Side-chain substitutions in a minibinder against a Paenibacillus FTP domain-containing protein

The surface that the binder covers on its target, an FTP domain-containing protein from Paenibacillus, is made mostly of loops, with smaller contributions from helices and a strand. It offers exposed backbone groups, nonpolar side chains and several charges. The 91-residue minibinder meets it mainly with its first two helices.

Target sequence: MLASKMCLSLLISLSVLTQTSEGPPDSKRTQSLVDKLRKESQNSLSVRWSEVTQTPELIEGNLTKPSRHSPEWITYEYFERIKLLYDLKNVKEDLRILSVVPDHNGTRLYLQRLLYGKPVCGEQLVVEIDSRGVLQRIEGALHAGLEMKRLRRPMYAAVTLEEAKRAALAYDSSLKGSAVLRMDSCYLPDRTGVPLVHKITFEKENRTVAVTVHSMTGQVIE

Starting binder sequence: SDIKQIGRVFERGKKHNTTDEEFVIVFAQWVEYGVKDPVLKKVLELLVKFFKSKDKEERKKIFKEILEELKKMKGFDEETYEKIKKFLEEK

Modelled complex:
């Protein structure tokens, strides 16, 4: 208790001088990788770490050299270099490109984190590449250790999406008559065992309401 | 019915070779989500104990307790009961 208070005070006082050396506090491999990436970025690299997941939540800078390769190629190639930071093992299996959106300053890619071929709930990344093909920004955090927490096995649903919708309506009868915007399955990364769940999303009075149902037990998760 | 849902969990687990460790997680999470029925809660707690146990004699004792509690469940269904009994005997 007292050591924590004293350490916090000292870290605040010294944080500017040692910020990069005290990122994720216990990985020399991580720090070595970040130092290499900073040098490759001509010292433009900035990393903000998620306190919840201990992965990056924002990476910015002139992260790559200019490139004529496709935005998809640039994105996957760079993630192969940085996958240690996110505890990803096979980038092309672990990240799916959902969309590639051009704009006046370049290209924005939306990526969905996968586990055993299915989405991980709420784990998306946004990548920005400029008009020269320089990767400039990666936004979003991921949870580490999901395969181990899942016991290295997929979960197989015993409850269908339609049954999950019925469970959602039984749980919250005020949703009766609301439009169902989407029904999909994803792994819930912040619960014990990383369960596969069914998310039923309703539109109610110009708002969205999601009900999460465990795909094995059929219970609504609050 | 709750007994039918337990039966579906085991049917799915048999098809996909679900491990004892995963059954522990599934049934423990079911309890965590706020089970109010005391008979169902007891059944789920016994199932957690059963799949955690590595001792054959302890498993046999817990198995008998599970069977007794299953018969007390609301909406008891003999066909589903026999399927659950058979699956647990194989373990």
């Amino acid at each position: 208790m007292l050591a924590s208070k004293m350490c916090l005070s000292l870290l605040i006082s010294l944080s500017v001088l040692t910020q990069t050396s005290e990122g994720p506090p216990d990985s020399k491999r991580t720090q070595s990788l970040v130092d290499k990436l900073r040098k490759e970025s001509q010292n433009s690299l900035s990393v903000r770490w998620s306190e919840v997941t201990q992965t990056p939540e924002l990476i910015e800078g002139n992260l790559t050299k200019p490139s004529r390769h496709s935005p998809e190629w640039i994105t996957y190639e760079y993630f192969e270099r940085i996958k240690l930071l996110y505890d990803l093992k096979n980038v092309k299996e672990d990240l799916r490109i959902l969309s590639v959106v051009p704009d006046h300053n370049g290209t924005r890619l939306y990526l969905q984190r996968l586990l055993y071929g299915k989405p991980v709930c709420g784990e998306q990344l946004v990548v920005e590449i400029d008009s020269r093909g320089v990767l400039q920004r990666i936004e979003g955090a991921l949870h580490a250790g999901l395969e181990m927490k899942r016991l290295r096995r997929p979960m197989y649903a015993a409850v269908t999406l339609e049954e999950a919708k019925r469970a959602a309506l039984a749980y919250d009868s005020s949703l009766k008559g609301s439009a169902v915007l989407r029904m999909d399955s994803c792994y819930l990364p912040d619960r014990t065992g990383v369960p596969l769940v069914h998310k039923i999303t309703f539109e109610k009075e110009n708002r969205t309401v999601a009900v999460t149902v465990h795909s094995m037990t059929g219970q609504v998760i609050e | 019915s709750d007994i039918k849902q337990i039966g579906r969990v085991f049917e799915r687990g048999k098809k996909h070779n679900t491990t004892d460790e995963e059954f522990v997680i599934v049934f423990a999470q079911w309890v965590e989500y706020g089970v109010k029925d005391p008979v169902l809660k007891k059944v789920l707690e016994l199932l957690v104990k059963f799949f955690k146990s590595k001792d054959k004699e302890e498993r046999k004792k817990i198995f008998k307790e599970i069977l007794e509690e299953l018969k007390k469940m609301k909406g008891f269904d003999e066909e589903t009961y026999e399927k659950i009994k058979k699956f647990l005997e194989e373990k």

All structures and effects on binding described here are computed, not measured. Each design is made from and compared with the reference, the best design so far, which at first is the starting binder.

The first design combines Q5F and H16E in helix 1. Binder Gln5 hydrogen-bonds to the backbone of target Met216 and rests against Thr217, while binder His16 makes a backbone hydrogen bond to target Arg153 and lies against Tyr156. The design ranks far worse. No reliable pose is obtained, so the new contacts are unknown. Phenylalanine cannot supply the glutamine's hydrogen bond, and glutamate may be a poor partner for the tyrosine ring, but the two effects cannot be separated.

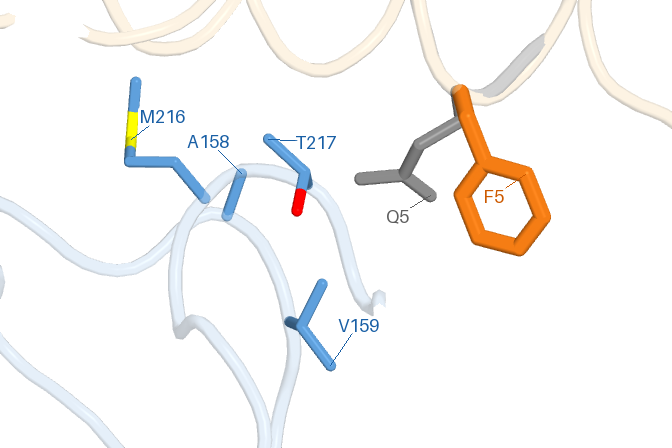
Q5F is overlaid on the reference pose near target Ala158, Val159, Met216 and Thr217, with the old side chain in gray, the new one in orange and target residues in blue. Dashes in these pictures mark polar contacts in a single prediction; the text goes by what most predictions agree on, which may be fewer bonds.

R8K replaces binder Arg8, which hydrogen-bonds to the backbone of target Ala158 and forms a salt bridge with Glu163. The substitution is predicted to be neutral, and the reference stays. Lysine keeps the salt bridge but not the hydrogen bond, while binder Trp30 gains a backbone hydrogen bond to target Gln219. Either positive side chain seems adequate here.

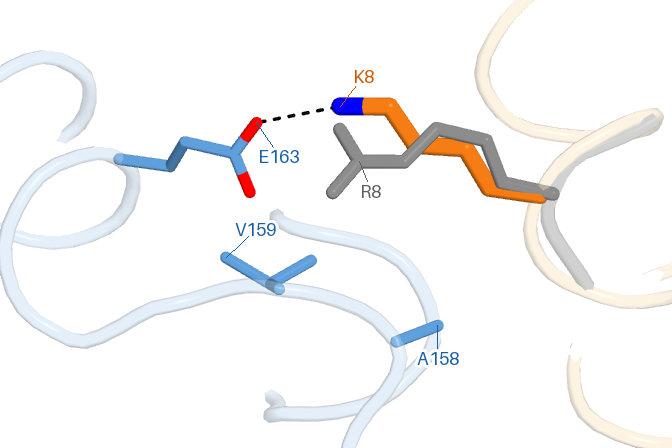
R8K is shown with target Ala158, Val159 and Glu163.

In the loop between the binder's first two helices, T19W replaces a threonine that only grazes target Arg153. This design ranks level with the reference and is not kept. The tryptophan lies against Arg153, and binder Trp30 and Gly34 gain backbone hydrogen bonds to target Gln219, but binder Ile25 loses contact with target Leu151. The gains and the loss may offset each other.

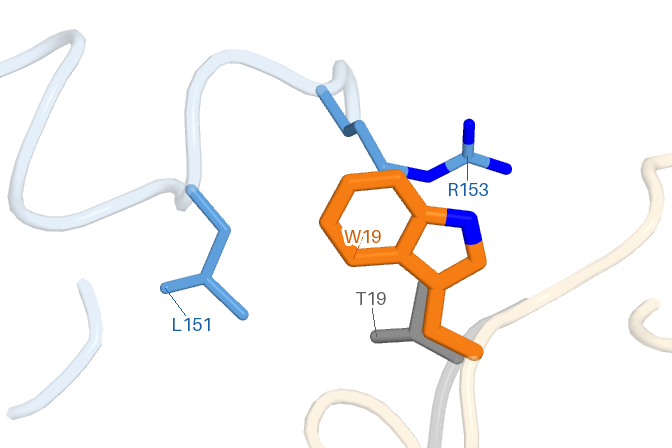
T19W is shown with target Leu151 and Arg153.

The next design pairs R8K with I25L. Binder Arg8 engages target Ala158 and Glu163, and binder Ile25, in helix 2, sits against target Leu151 and Gly193. The pair ranks better, and both substitutions enter the reference. Lys8 retains the salt bridge, and Leu25 touches the same residues as isoleucine did. Since R8K alone is neutral, the gain probably comes from I25L, by itself or together with the lysine. The contacts do not explain it, although leucine generally suits a helix better than β-branched isoleucine.

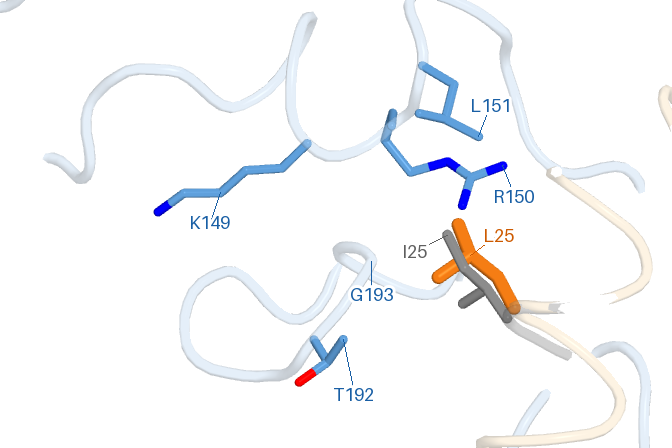
I25L is shown with target Lys149, Arg150, Leu151, Thr192 and Gly193.

E21A removes a charge from helix 2, where binder Glu21 makes only marginal contact with target Leu151. It is predicted to be beneficial and is carried forward. Ala21 is just as peripheral, though binder Trp30 gains a backbone hydrogen bond to target Gln219. Alanine may stabilize the helix, or an uncharged residue may be a better neighbor for the nonpolar leucine.

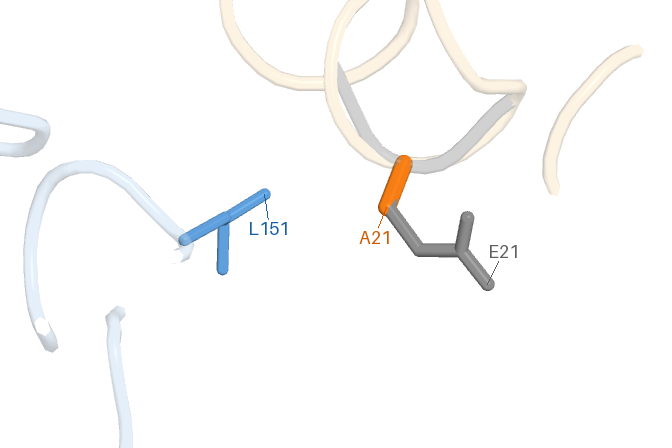
E21A is shown beside target Leu151, with the earlier binder overlaid on the new pose.

Farther along helix 2, Q29D and Y33F are made together. Binder Gln29 hydrogen-bonds to target His214 and the backbone of Thr192, and binder Tyr33 rests on target His214 and Ile221. The ranking is essentially unchanged, and neither is kept. Asp29 holds the bond to His214 and touches target Pro195 but gives up Thr192, while Phe33 preserves the ring's contacts. The pose also shifts: binder Val9 gains contact with target Thr217 and binder Arg12 with target Met216, whereas binder Gln5 and Lys8 lose their partners. One set of interactions appears to be traded for another of similar worth.

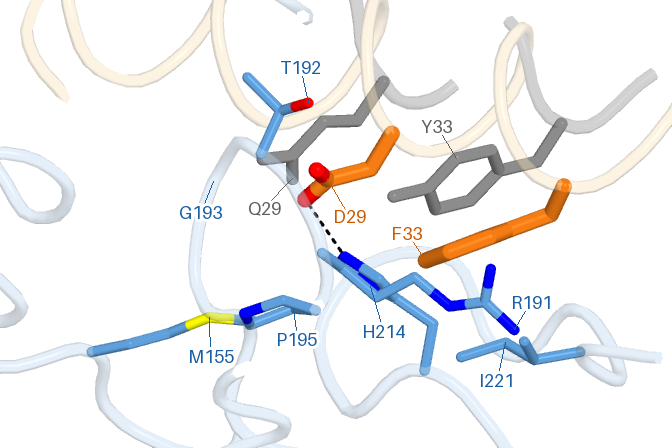
Q29D and Y33F are shown with target residues including Thr192, Pro195, His214 and Ile221.

L25F puts an aromatic ring where binder Leu25 meets target Leu151 and Gly193. The substitution is predicted to weaken binding. Phe25 keeps both contacts and also reaches target Ile12, so touching more of the target is not necessarily an advantage. The ring is probably too bulky or rigid to fit this spot well.

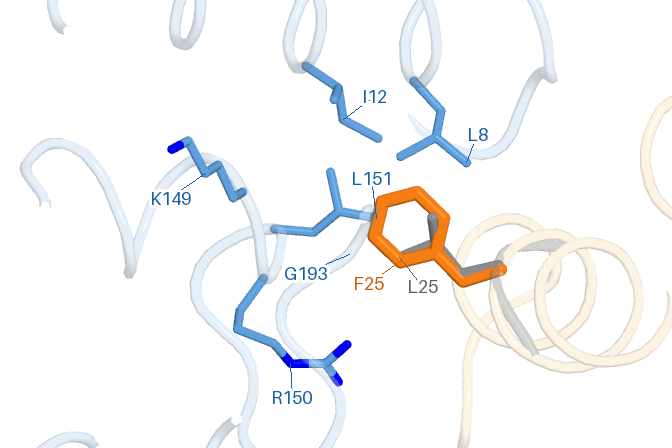
L25F is shown with target residues including Ile12, Leu151 and Gly193, with the earlier binder overlaid on the new pose.

Another design combines L25F with K52A. Binder Leu25 touches target Leu151 and Gly193, whereas binder Lys52, in helix 3, has no persistent contact with the target. The combination is predicted to be strongly deleterious. Phe25 lies against target Leu151, Thr192 and Gly193, Ala52 stays out of contact, and binder Trp30 and Gly34 lose their backbone hydrogen bonds to target Gln219. The drop exceeds that for L25F alone, which suggests an indirect cost of K52A in this setting, perhaps through the binder's own fold.

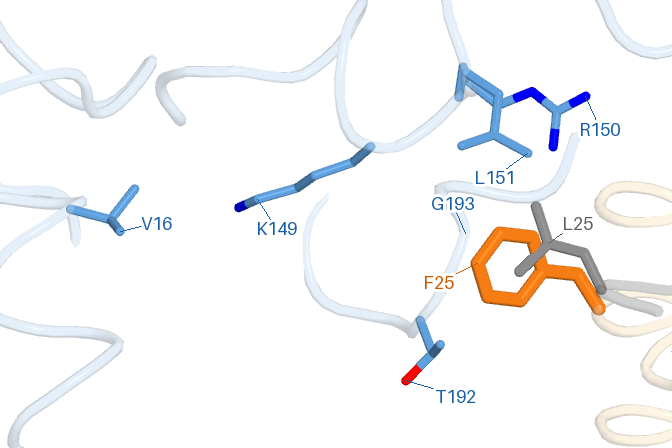
L25F is shown with target residues including Leu151, Thr192 and Gly193.

Back in helix 1, R12V replaces binder Arg12, which hydrogen-bonds to the backbone of target Ala157 and touches Ala158. The change is predicted to strengthen binding, and this design becomes the reference. Val12 gives up the hydrogen bond and nestles among target Tyr156, Ala158 and Met216. These form a largely nonpolar patch, which plausibly suits a compact hydrophobic side chain better than a long, charged one that is costly to withdraw from water.

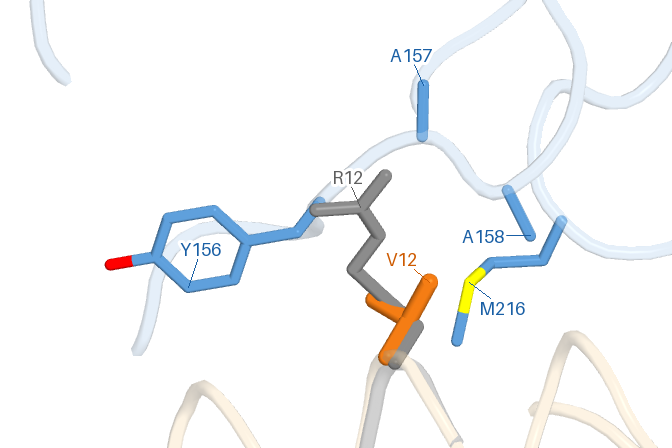
R12V is shown with target Tyr156, Ala157, Ala158 and Met216.

Q5S shortens binder Gln5, the residue that bonds to the backbone of target Met216 and leans on Thr217. This design ranks worse. Ser5 loses the hydrogen bond and scarcely reaches Thr217, and a new contact between binder Tyr33 and target Pro195 does not make up for it. Position 5 seems to need length as well as polarity.

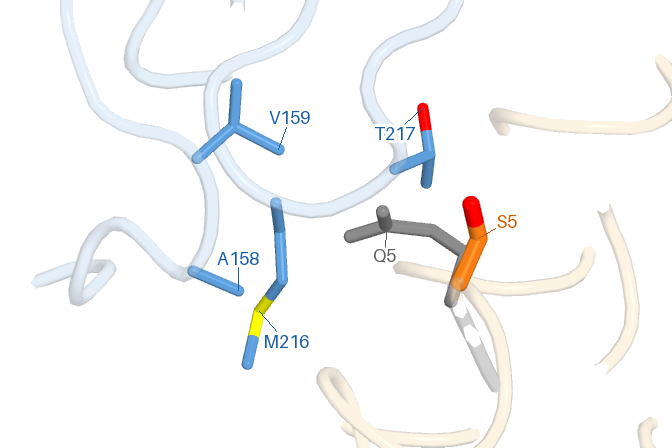
Q5S is shown with target Ala158, Val159, Met216 and Thr217.

E22D takes one methylene from binder Glu22, in helix 2, which lies along target Arg153 and forms a salt bridge with it. The predicted effect is deleterious. Asp22 pairs with target Arg150 instead and touches Leu151. Elsewhere, binder Thr19 settles against target Arg153, binder Tyr33 exchanges its contact with target His214 for a hydrogen bond to Arg191, and binder Gly34 loses its bond to target Gln219. Because the charge is unchanged, glutamate's reach is probably what matters.

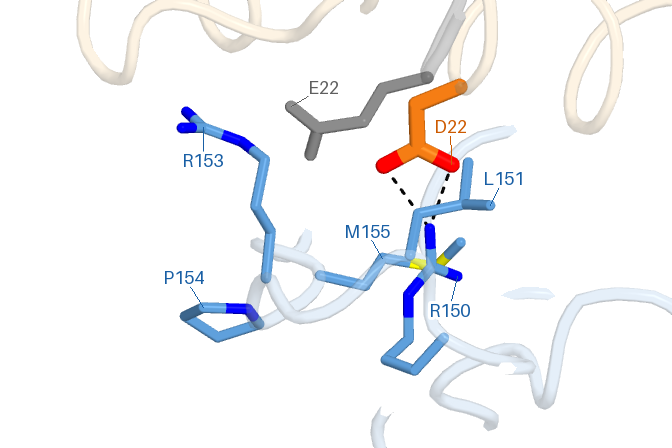
E22D is shown with target Arg150, Leu151, Arg153, Pro154 and Met155.

L25A trims the binder leucine that contacts target Leu151 and Gly193 to a methyl group. It is predicted to be neutral, and leucine stays in the reference. Ala25 has no lasting target contact, binder Gln29 loses its bond to target Thr192, and binder Tyr33 gains contact with target Arg191. Leucine's packing thus appears dispensable. Taken together, the variants at position 25 suggest that favoring the helix and avoiding excess bulk matter more.

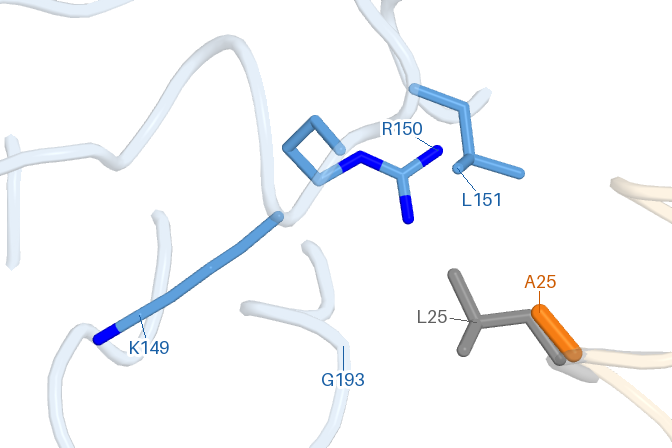
L25A is shown with target Lys149, Arg150, Leu151 and Gly193.

A21L enlarges binder Ala21, which only brushes target Leu151. The design ranks about the same and is set aside. Leu21 makes hardly any contact either, consistent with the idea that E21A helps by removing glutamate and not by improving packing.

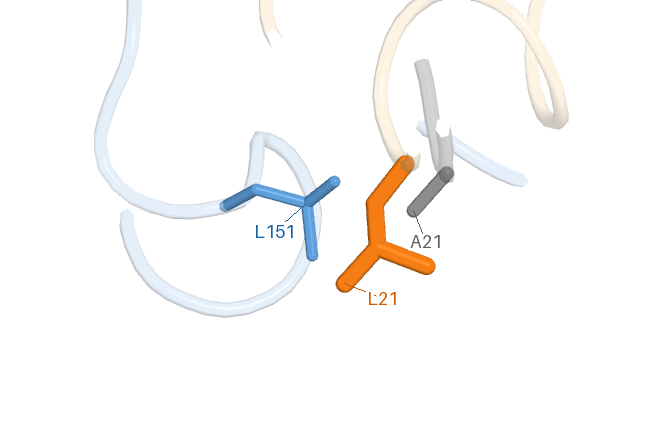
A21L is shown beside target Leu151.

T19Y places a phenol ring in the binder loop, where Thr19 is in glancing contact with target Arg153. The result ranks worse than the reference. Tyr19 rests against Arg153, as tryptophan does with neutral effect in an earlier background. The contacts do not account for the difference, but neither aromatic residue brings a benefit.

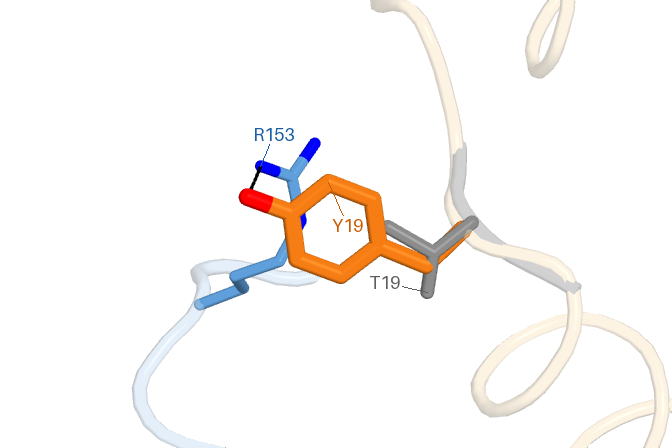
T19Y is shown beside target Arg153, with the earlier binder overlaid on the new pose.

E32D shortens binder Glu32, a helix 2 residue that hardly reaches target Thr192. No appreciable change in binding is predicted, and the reference stands. Asp32 remains at the margin, while binder Tyr33 gains contact with target Pro195. Unlike Glu22, this glutamate has no salt bridge with the target to lose, which may be why it tolerates shortening.

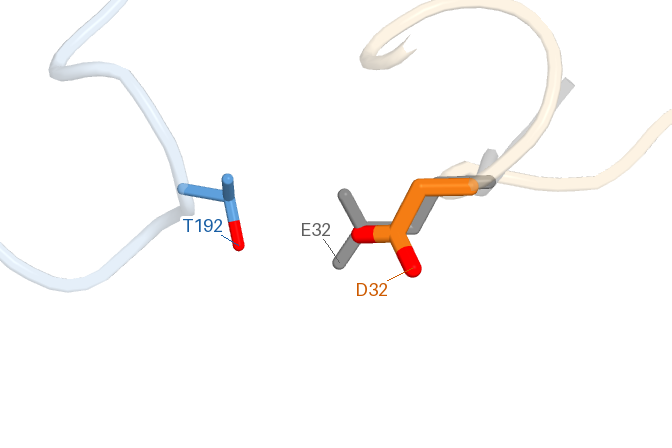
E32D is shown beside target Thr192.

Y33L exchanges the ring of binder Tyr33, which lies on target His214 and Ile221, for an aliphatic side chain. The substitution is predicted to be neutral and is not adopted. Leu33 keeps the contact with Ile221 and touches target Gln219 in place of His214. Nonpolar bulk seems sufficient here, with or without a ring.

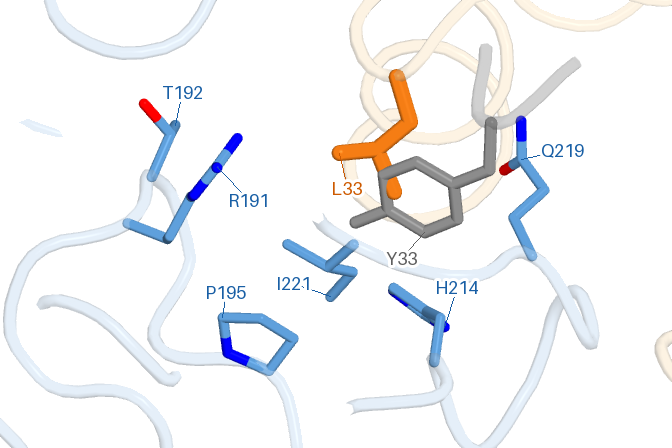
Y33L is shown with target residues including His214, Gln219 and Ile221.

The best design overall carries R8K, R12V, E21A and I25L. It ranks far better than the starting binder, and its interface is predicted with confidence.

Final binder sequence: SDIKQIGKVFEVGKKHNTTDAEFVLVFAQWVEYGVKDPVLKKVLELLVKFFKSKDKEERKKIFKEILEELKKMKGFDEETYEKIKKFLEEK

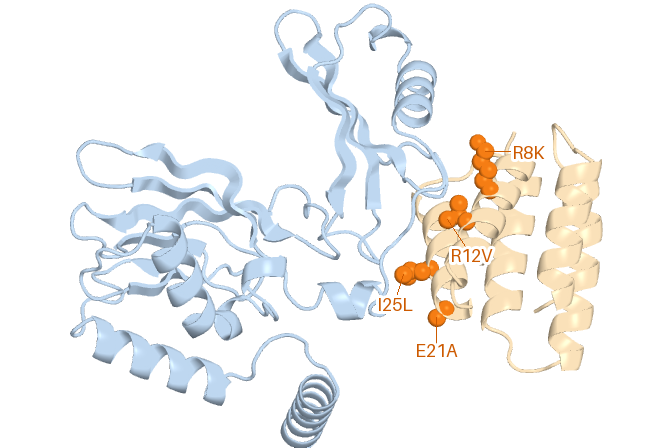
The whole final complex is shown with the target in pale blue, the binder in pale orange and the side chains that differ from the start as orange spheres.

Against this target, the predictions favor a binder that combines compact nonpolar packing with polar side chains long enough to reach their partners. In helix 1, Val9 and Val12 cover the patch formed by target Tyr156, Ala158 and Met216, Gln5 reaches the backbone of target Met216, and lysine or arginine at position 8 pairs with target Glu163. Binder His16 and Asn17 make backbone hydrogen bonds to target Arg153, which also pairs with binder Glu22. Along helix 2, Val26 touches target Met216, Gln29 bonds to target Thr192 and His214, and Trp30, with Gly34 just beyond, engages target Gln219. Of these binder positions, 9, 17, 26, 30 and 34 are not varied, so their roles rest on modelled contacts alone.

The predictions also favor an uncharged, helix-forming residue at binder position 21, leucine or alanine at 25, and a sizeable hydrophobic side chain at 33. They disfavor shortening Gln5 or Glu22, combining Q5F with H16E, and placing phenylalanine at 25, especially alongside K52A. An aromatic residue at position 19 is predicted to be neutral at best.